The starting design was a 63-residue minibinder that laid two helices against its target, a tetratricopeptide repeat-containing protein from Treponema. All structures and outcomes described here came from computational prediction, not measurement, and real binding may differ.

Target sequence: MDDNLKKRIEQKQGSAGFIKTTDFQTVPLSDQQKVALNRRANALFNEGKFDMAERIYVTTGYSDGLSRTGDRYLEKKDYLNAIRMYTLAHNQRKSAPIIEKIASVVSVMLKDE

Starting binder sequence: MSREERIIAGLRAEIRLYEKIKRLAQEMARKNPSEEARNLAKAIVWLAEQILEDLKEELRRRQ

This is the structural model for those sequences.
Amino acid sequence: MDDNLKKRIEQKQGSAGFIKTTDFQTVPLSDQQKVALNRRANALFNEGKFDMAERIYVTTGYSDGLSRTGDRYLEKKDYLNAIRMYTLAHNQRKSAPIIEKIASVVSVMLKDE
Amino acid sequence: MSREERIIAGLRAEIRLYEKIKRLAQEMARKNPSEEARNLAKAIVWLAEQILEDLKEELRRRQ
């Protein structure tokens, strides 16, 4: 049963609809624009302005910034937003343990029924 | 039972499974005051909804 859930999640991670932050992903940006935005986002992140930094990282697709943002969500046990950030970052190494935790919880819930 | 009938029956069984998972996760969110449990429940509900969307589309395509 948990193998089915993991397979279905894997299939969804490859889909365009997995992340509901598409408004920023439609903006065409040059490499120069991305560099400037990511420098600004890194500064905002270091200043503690995480929501602003996240918006920029989502827009630029900056994997390291997205992963740092995911790490913060995970520290707060915000598993949904952590998975979203790691998926956008293409960071399966970080998202996979969270998916395993979810599969374990689902297995327990199904046993109690 | 034909091969197509078995596939459709399997899809329907899977849909029932994920609807149950969604319901149970919603109950977990209501019953448990822990922030961690509520956050896990939210993640499970969202994932179940995404999977249900795919399964129901596949079922519709075969009918």

On the binder's first helix, Leu17, Ile21, Leu24 and Met28 covered a nonpolar strip formed by the target's Val105, Val106, Met109 and Leu110. The second helix ran from Glu36 and Leu40, beside target Tyr79, through Trp46 and Leu47, against target Phe18, to Asp54, which paired with target Lys12. Each round altered the best design so far, called the parent.

In round 1, changing binder glutamate 14 to arginine did not alter the predicted association with the target relative to the parent. Glu14 had formed a salt bridge with target Arg8 and a hydrogen bond with target Asn4. Arginine instead placed a like charge near Arg8, while binder Tyr18 lost its hydrogen bonds and settled against that residue. The contacts did not explain why the charge reversal was tolerated, and the parent was retained.

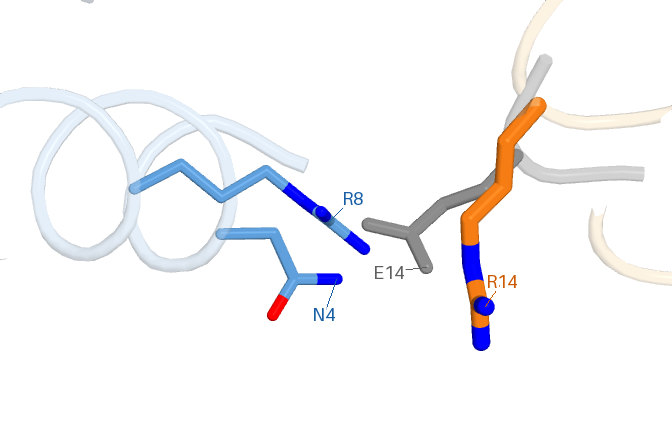
Binder glutamate 14 (gray) to arginine (orange), with target Asn4 and Arg8 in blue. These views use one predicted model apiece and draw its polar contacts as dashes; a bond that most other predictions lack is treated as absent in the text.

Round 2 changed binder leucine 40 to isoleucine, which kept modelled binding steady. Both isomers rested against target Tyr79 and Lys101, and isoleucine also reached Val105. Moving the branch of the side chain thus added a neighbour without evident benefit, and leucine stayed.

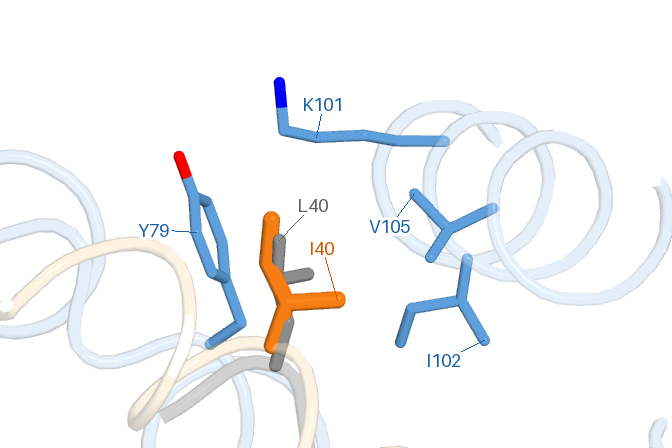
Leucine 40 to isoleucine, with target Tyr79, Lys101, Ile102 and Val105.

The predicted consequence of changing binder leucine 47 to isoleucine, in round 3, was preserved binding. Either residue lay among target Ile9, Phe18 and Ile102. This hydrophobic patch apparently accepted both shapes at the same volume, and the substitution was not carried forward.

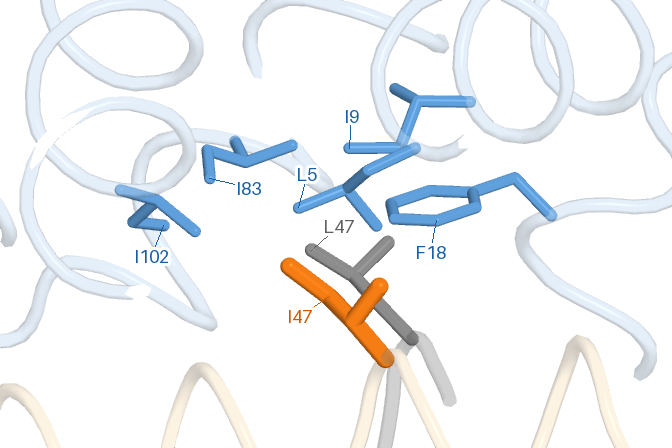
Leucine 47 to isoleucine, with target Ile9, Phe18, Ile83 and Ile102.

Relative to the parent, the round 4 substitution of binder glutamate 36 to aspartate left the computed association unchanged. The shorter acid still touched target Lys77 and Tyr79 and hydrogen-bonded to the tyrosine, but it lost the salt bridge to target Lys101. That ion pair seemed to contribute little, as is common where water competes for charges. Glutamate was kept.

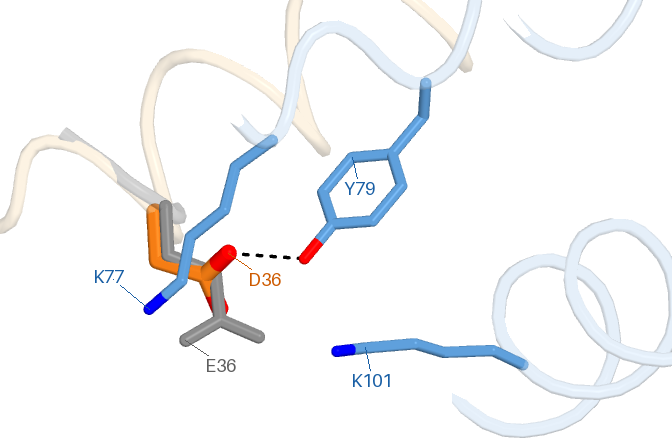
Glutamate 36 to aspartate, with target Lys77, Tyr79 and Lys101.

In round 5, changing binder leucine 40 to valine held predicted binding level. Valine remained on target Tyr79 and exchanged Lys101 for Val105. Binder Ala43 also met the tyrosine, and binder Tyr18 leaned on target Asn4. A somewhat smaller branched residue appeared sufficient here, but it did not displace the parent.

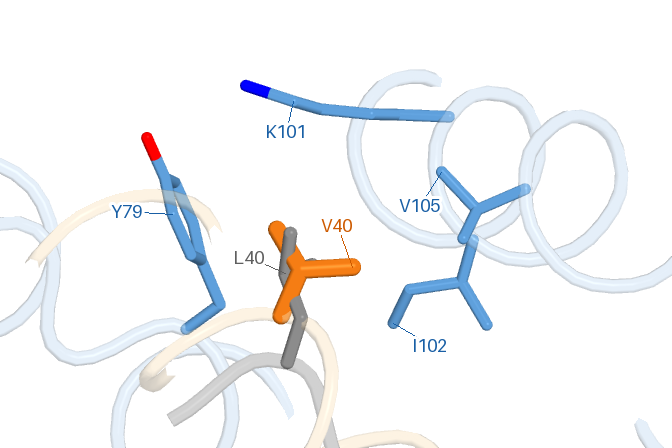
Leucine 40 to valine, with target Tyr79, Lys101, Ile102 and Val105.

Round 6 took binder glutamate 36 to glycine, and the computed result was preserved binding. Lacking a side chain, glycine only grazed target Lys77 and Tyr79 and made neither the hydrogen bond nor the salt bridge. Binder Asp54 also fitted less closely against target Lys12. Glu36 therefore seemed dispensable in this parent, though it remained in place.

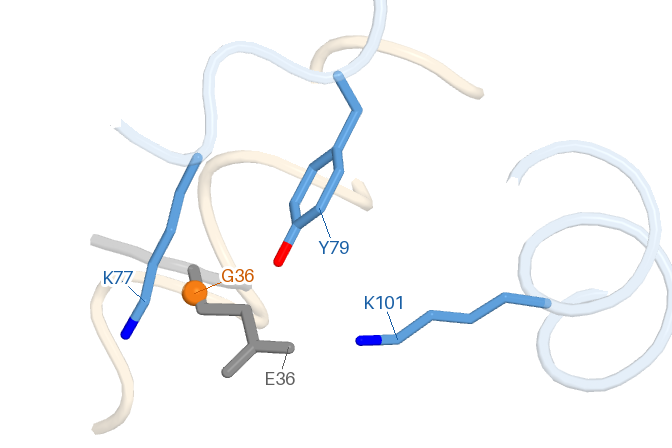
Glutamate 36 to glycine, with target Lys77, Tyr79 and Lys101.

Round 7 combined binder glutamine 50 to methionine with aspartate 54 to glutamate, and the pair did not shift the predicted association. Position 50 moved from target Lys12 to Phe18, a natural partner for methionine, while the longer acid maintained the salt bridge to Lys12. One packing partner had essentially been traded for another, and neither substitution was adopted.

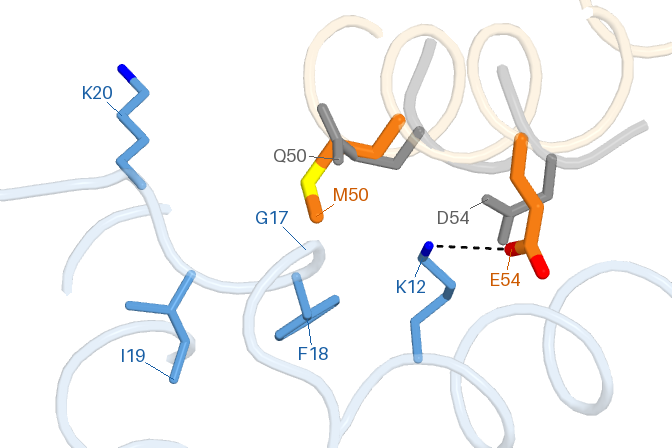
Glutamine 50 to methionine and aspartate 54 to glutamate, with target Lys12, Phe18 and neighbouring residues.

In round 8, changing binder alanine 25 to glycine raised predicted binding. Both residues merely brushed target Met109, and the differences arose elsewhere. On the second helix, binder Lys42, Ala43 and Ile44 gained contact with target Leu80, Tyr79 and Ile102 respectively, while Glu14 and Tyr18 on the first lost their hydrogen bonds to the target. Glycine usually destabilizes a helix, but removing the methyl group may have let the binder seat itself differently. This design became the parent.

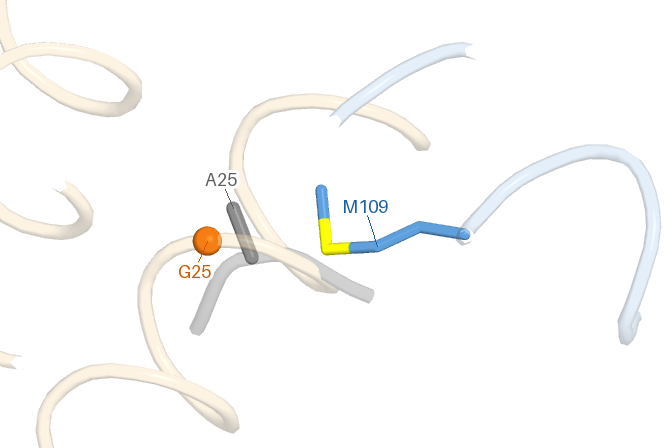
Alanine 25 to glycine, with target Met109.

The expected consequence of changing binder glutamate 14 to threonine, in round 9, was weakened binding. Threonine scarcely reached target Arg8, so the salt bridge disappeared. Despite some gains elsewhere, binder Lys42 and Trp46 also parted from target Leu80 and Ile83. Since arginine had been tolerated, albeit in an earlier parent, charge alone was an unlikely explanation. A short, beta-branched residue may have suited this helical site less well than a long one. Glutamate stayed.

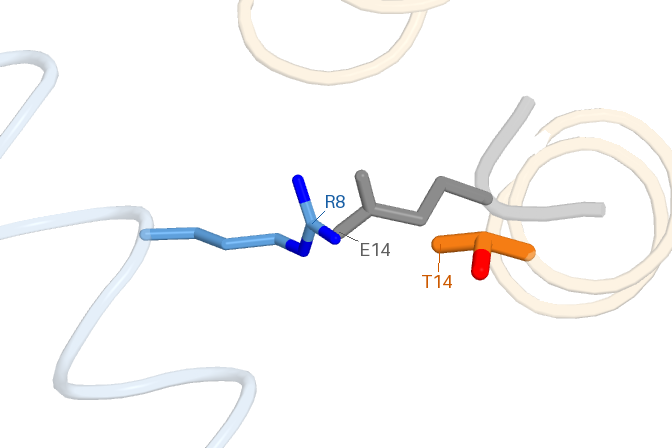
Glutamate 14 to threonine, with target Arg8.

Round 10 paired binder leucine 24 to glutamine with glutamate 36 to threonine, which weakened the modelled association relative to the parent. Gln24 stayed on target Met109 and hydrogen-bonded to Glu113, against which leucine had rested. In this parent, Glu36 had formed a salt bridge with target Lys77 and a hydrogen bond with Tyr79, whereas Thr36 offered only a hydrogen bond to Lys77. Binder Asn39 also released that lysine's backbone. The round could not apportion the loss, and both substitutions were dropped.

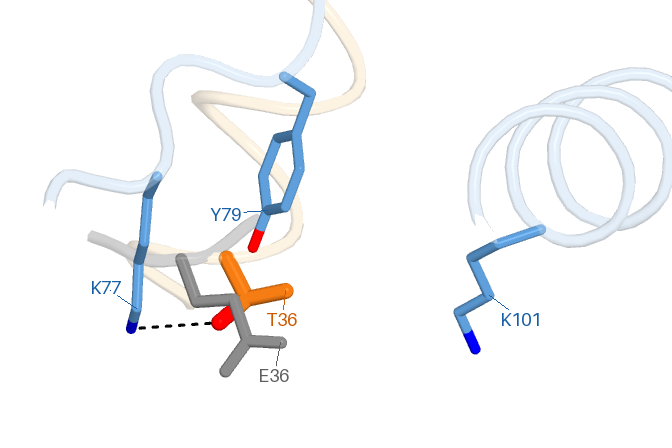
Glutamate 36 to threonine, with target Lys77, Tyr79 and Lys101.

Round 11 changed binder glutamate 36 to threonine alone, and this lowered predicted binding, so the preceding loss did not require Gln24. Threonine hydrogen-bonded to target Lys77 and touched Tyr79, but binder Lys42, Ala43 and Trp46 lost contact with target Leu80, Tyr79 and Ile83. Because aspartate and even glycine had been tolerated earlier, threonine may have disturbed the seating of the second helix, or the position may have mattered more once Gly25 was present. The parent stood.

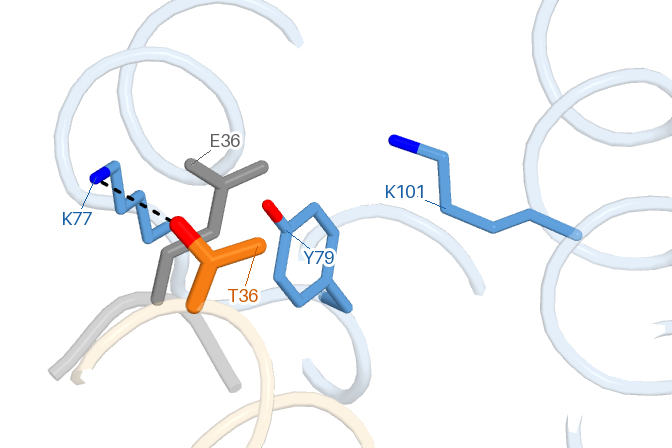
The single substitution of glutamate 36 to threonine, with target Lys77, Tyr79 and Lys101.

Round 12 joined binder isoleucine 51 to methionine with aspartate 54 to serine, and the predicted consequence was strengthened binding. The flexible methionine kept isoleucine's contacts with target Arg8, Ile9 and Lys12 and extended to the ring of Phe18. Serine still touched Lys12 but could not form a salt bridge, a role that binder Glu58 took over one helical turn away. Binder Glu14 and Trp46 also gained packing against target Arg8 and Ile19. Fuller nonpolar contact with the lysine still paired was a plausible cause, although neither substitution was isolated. Both entered the parent.

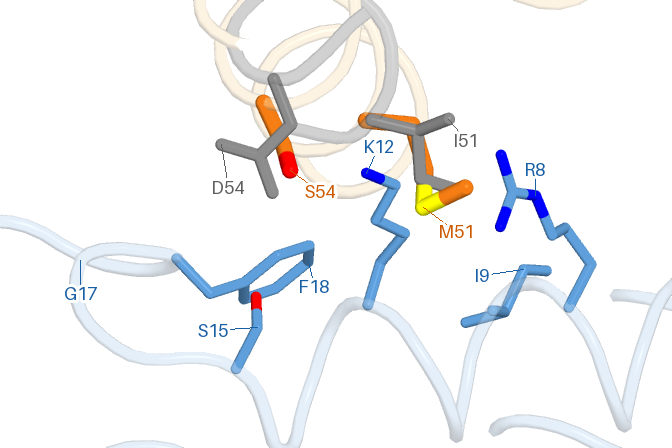
Isoleucine 51 to methionine and aspartate 54 to serine, with target Arg8, Ile9, Lys12 and Phe18.

In round 13, binder methionine 28 to leucine together with leucine 40 to alanine greatly weakened the computed association. Met28 had rested on target Val105, but leucine found no lasting partner. Ala40 kept target Tyr79 and lost Lys101, and binder Lys42 left target Leu80. Shortening a side chain on each helix probably left the region around target Lys101 and Val105 poorly covered, though the share of each was unknown. Neither was retained.

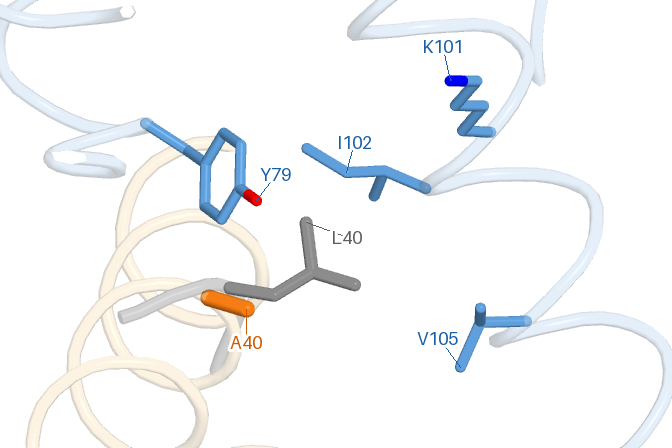
Leucine 40 to alanine, with target Tyr79, Lys101, Ile102 and Val105.

Round 14 changed binder leucine 24 to phenylalanine and isoleucine 44 to methionine, which kept expected binding steady. Phe24 held target Met109 but not Glu113, and Met44 held target Ile102 and Val105 but not Val106. New contacts from binder Leu40 to target Ile102 and from binder Trp46 to target Thr87 may have compensated. The surface seemed to accept other hydrophobic shapes, and the parent was unchanged.

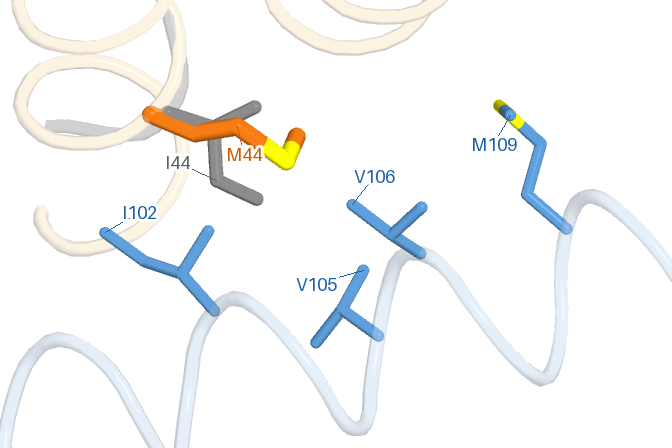
Isoleucine 44 to methionine, with target Ile102, Val105, Val106 and Met109.

For binder leucine 24 to asparagine with serine 54 to tyrosine, in round 15, the modelled result was weakened binding. Asn24 lost target Glu113 and left a polar amide against nonpolar Met109. Tyr54 reached beyond target Lys12 to Gly17 and Phe18, but binder Met51 lost target Arg8 and Ile9, and binder Trp46 lost target Ile19. The bulky ring may have displaced its neighbours, or the amide may have been a poor replacement for leucine. Both were discarded.

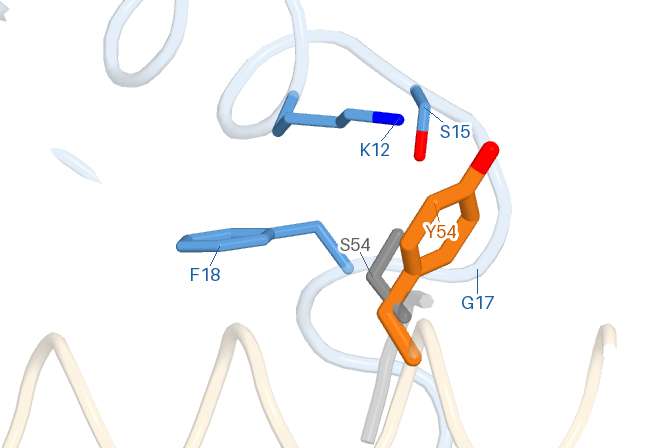
Serine 54 to tyrosine, with target Lys12, Ser15, Gly17 and Phe18.

Relative to the parent, the round 16 substitution of binder glutamate 58 to glutamine weakened the predicted association. The acid had formed a salt bridge with target Lys12, whereas the neutral amide of similar size hardly met it. Binder Glu14 and Met51 also lost packing against target Arg8, and Met51 against target Ile9. The ion pair thus appeared to hold this end of the interface together, and glutamate was kept.

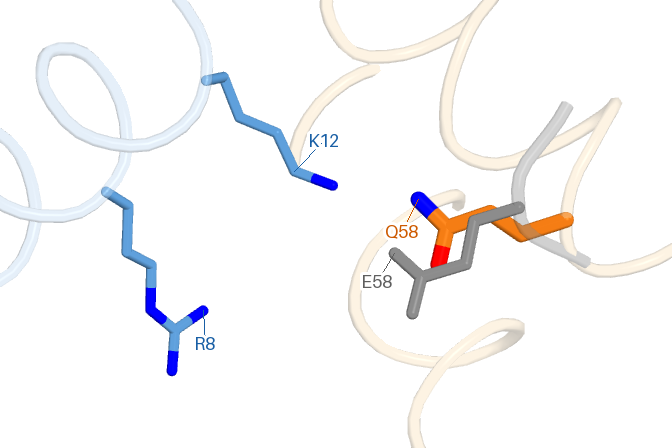
Glutamate 58 to glutamine, with target Arg8 and Lys12.

The best design overall was that of round 12, carrying alanine 25 to glycine, isoleucine 51 to methionine and aspartate 54 to serine. Its predicted binding was far better than that of the start, and its interface was modelled with confidence.

Final binder sequence: MSREERIIAGLRAEIRLYEKIKRLGQEMARKNPSEEARNLAKAIVWLAEQMLESLKEELRRRQ

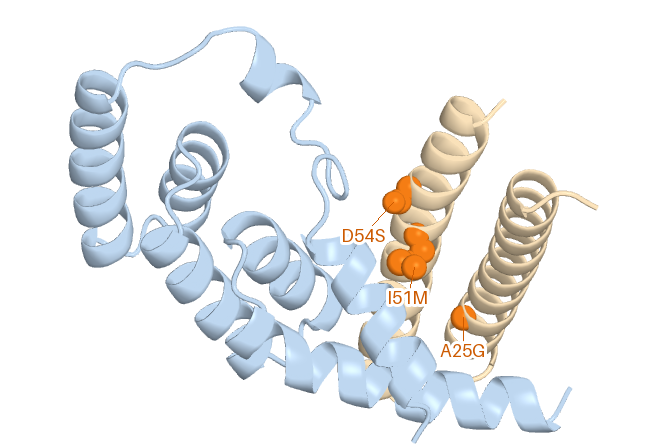
The final complex, with the target in pale blue, the binder in pale orange and the side chains that differ from the start as orange spheres.

Against this target, the predictions favored a broad hydrophobic face with charged partners at its ends. Binder Leu17, Ile21, Leu24, Met28 and Ile44 covered the target helix from Ile102 to Leu110, and binder Leu40 lay on target Tyr79. Binder Trp46, Leu47 and Met51 occupied the surface around target Ile9, Phe18 and Ile83. Other sizeable nonpolar residues were tolerated at binder positions 40 and 47, and jointly at 24 and 44. The preferred binder had glycine at 25, methionine at 51 together with serine at 54, and an acid at 58 facing target Lys12. Glutamates at 14 and 36 paired with target Arg8 and Lys77, although neither was essential in the starting design.

The predictions disfavored threonine at binder position 14 or 36 and removal of the charge at 58. They also disfavored two combinations whose members were never tested separately: asparagine at 24 with tyrosine at 54 and, most strongly, leucine at 28 with alanine at 40.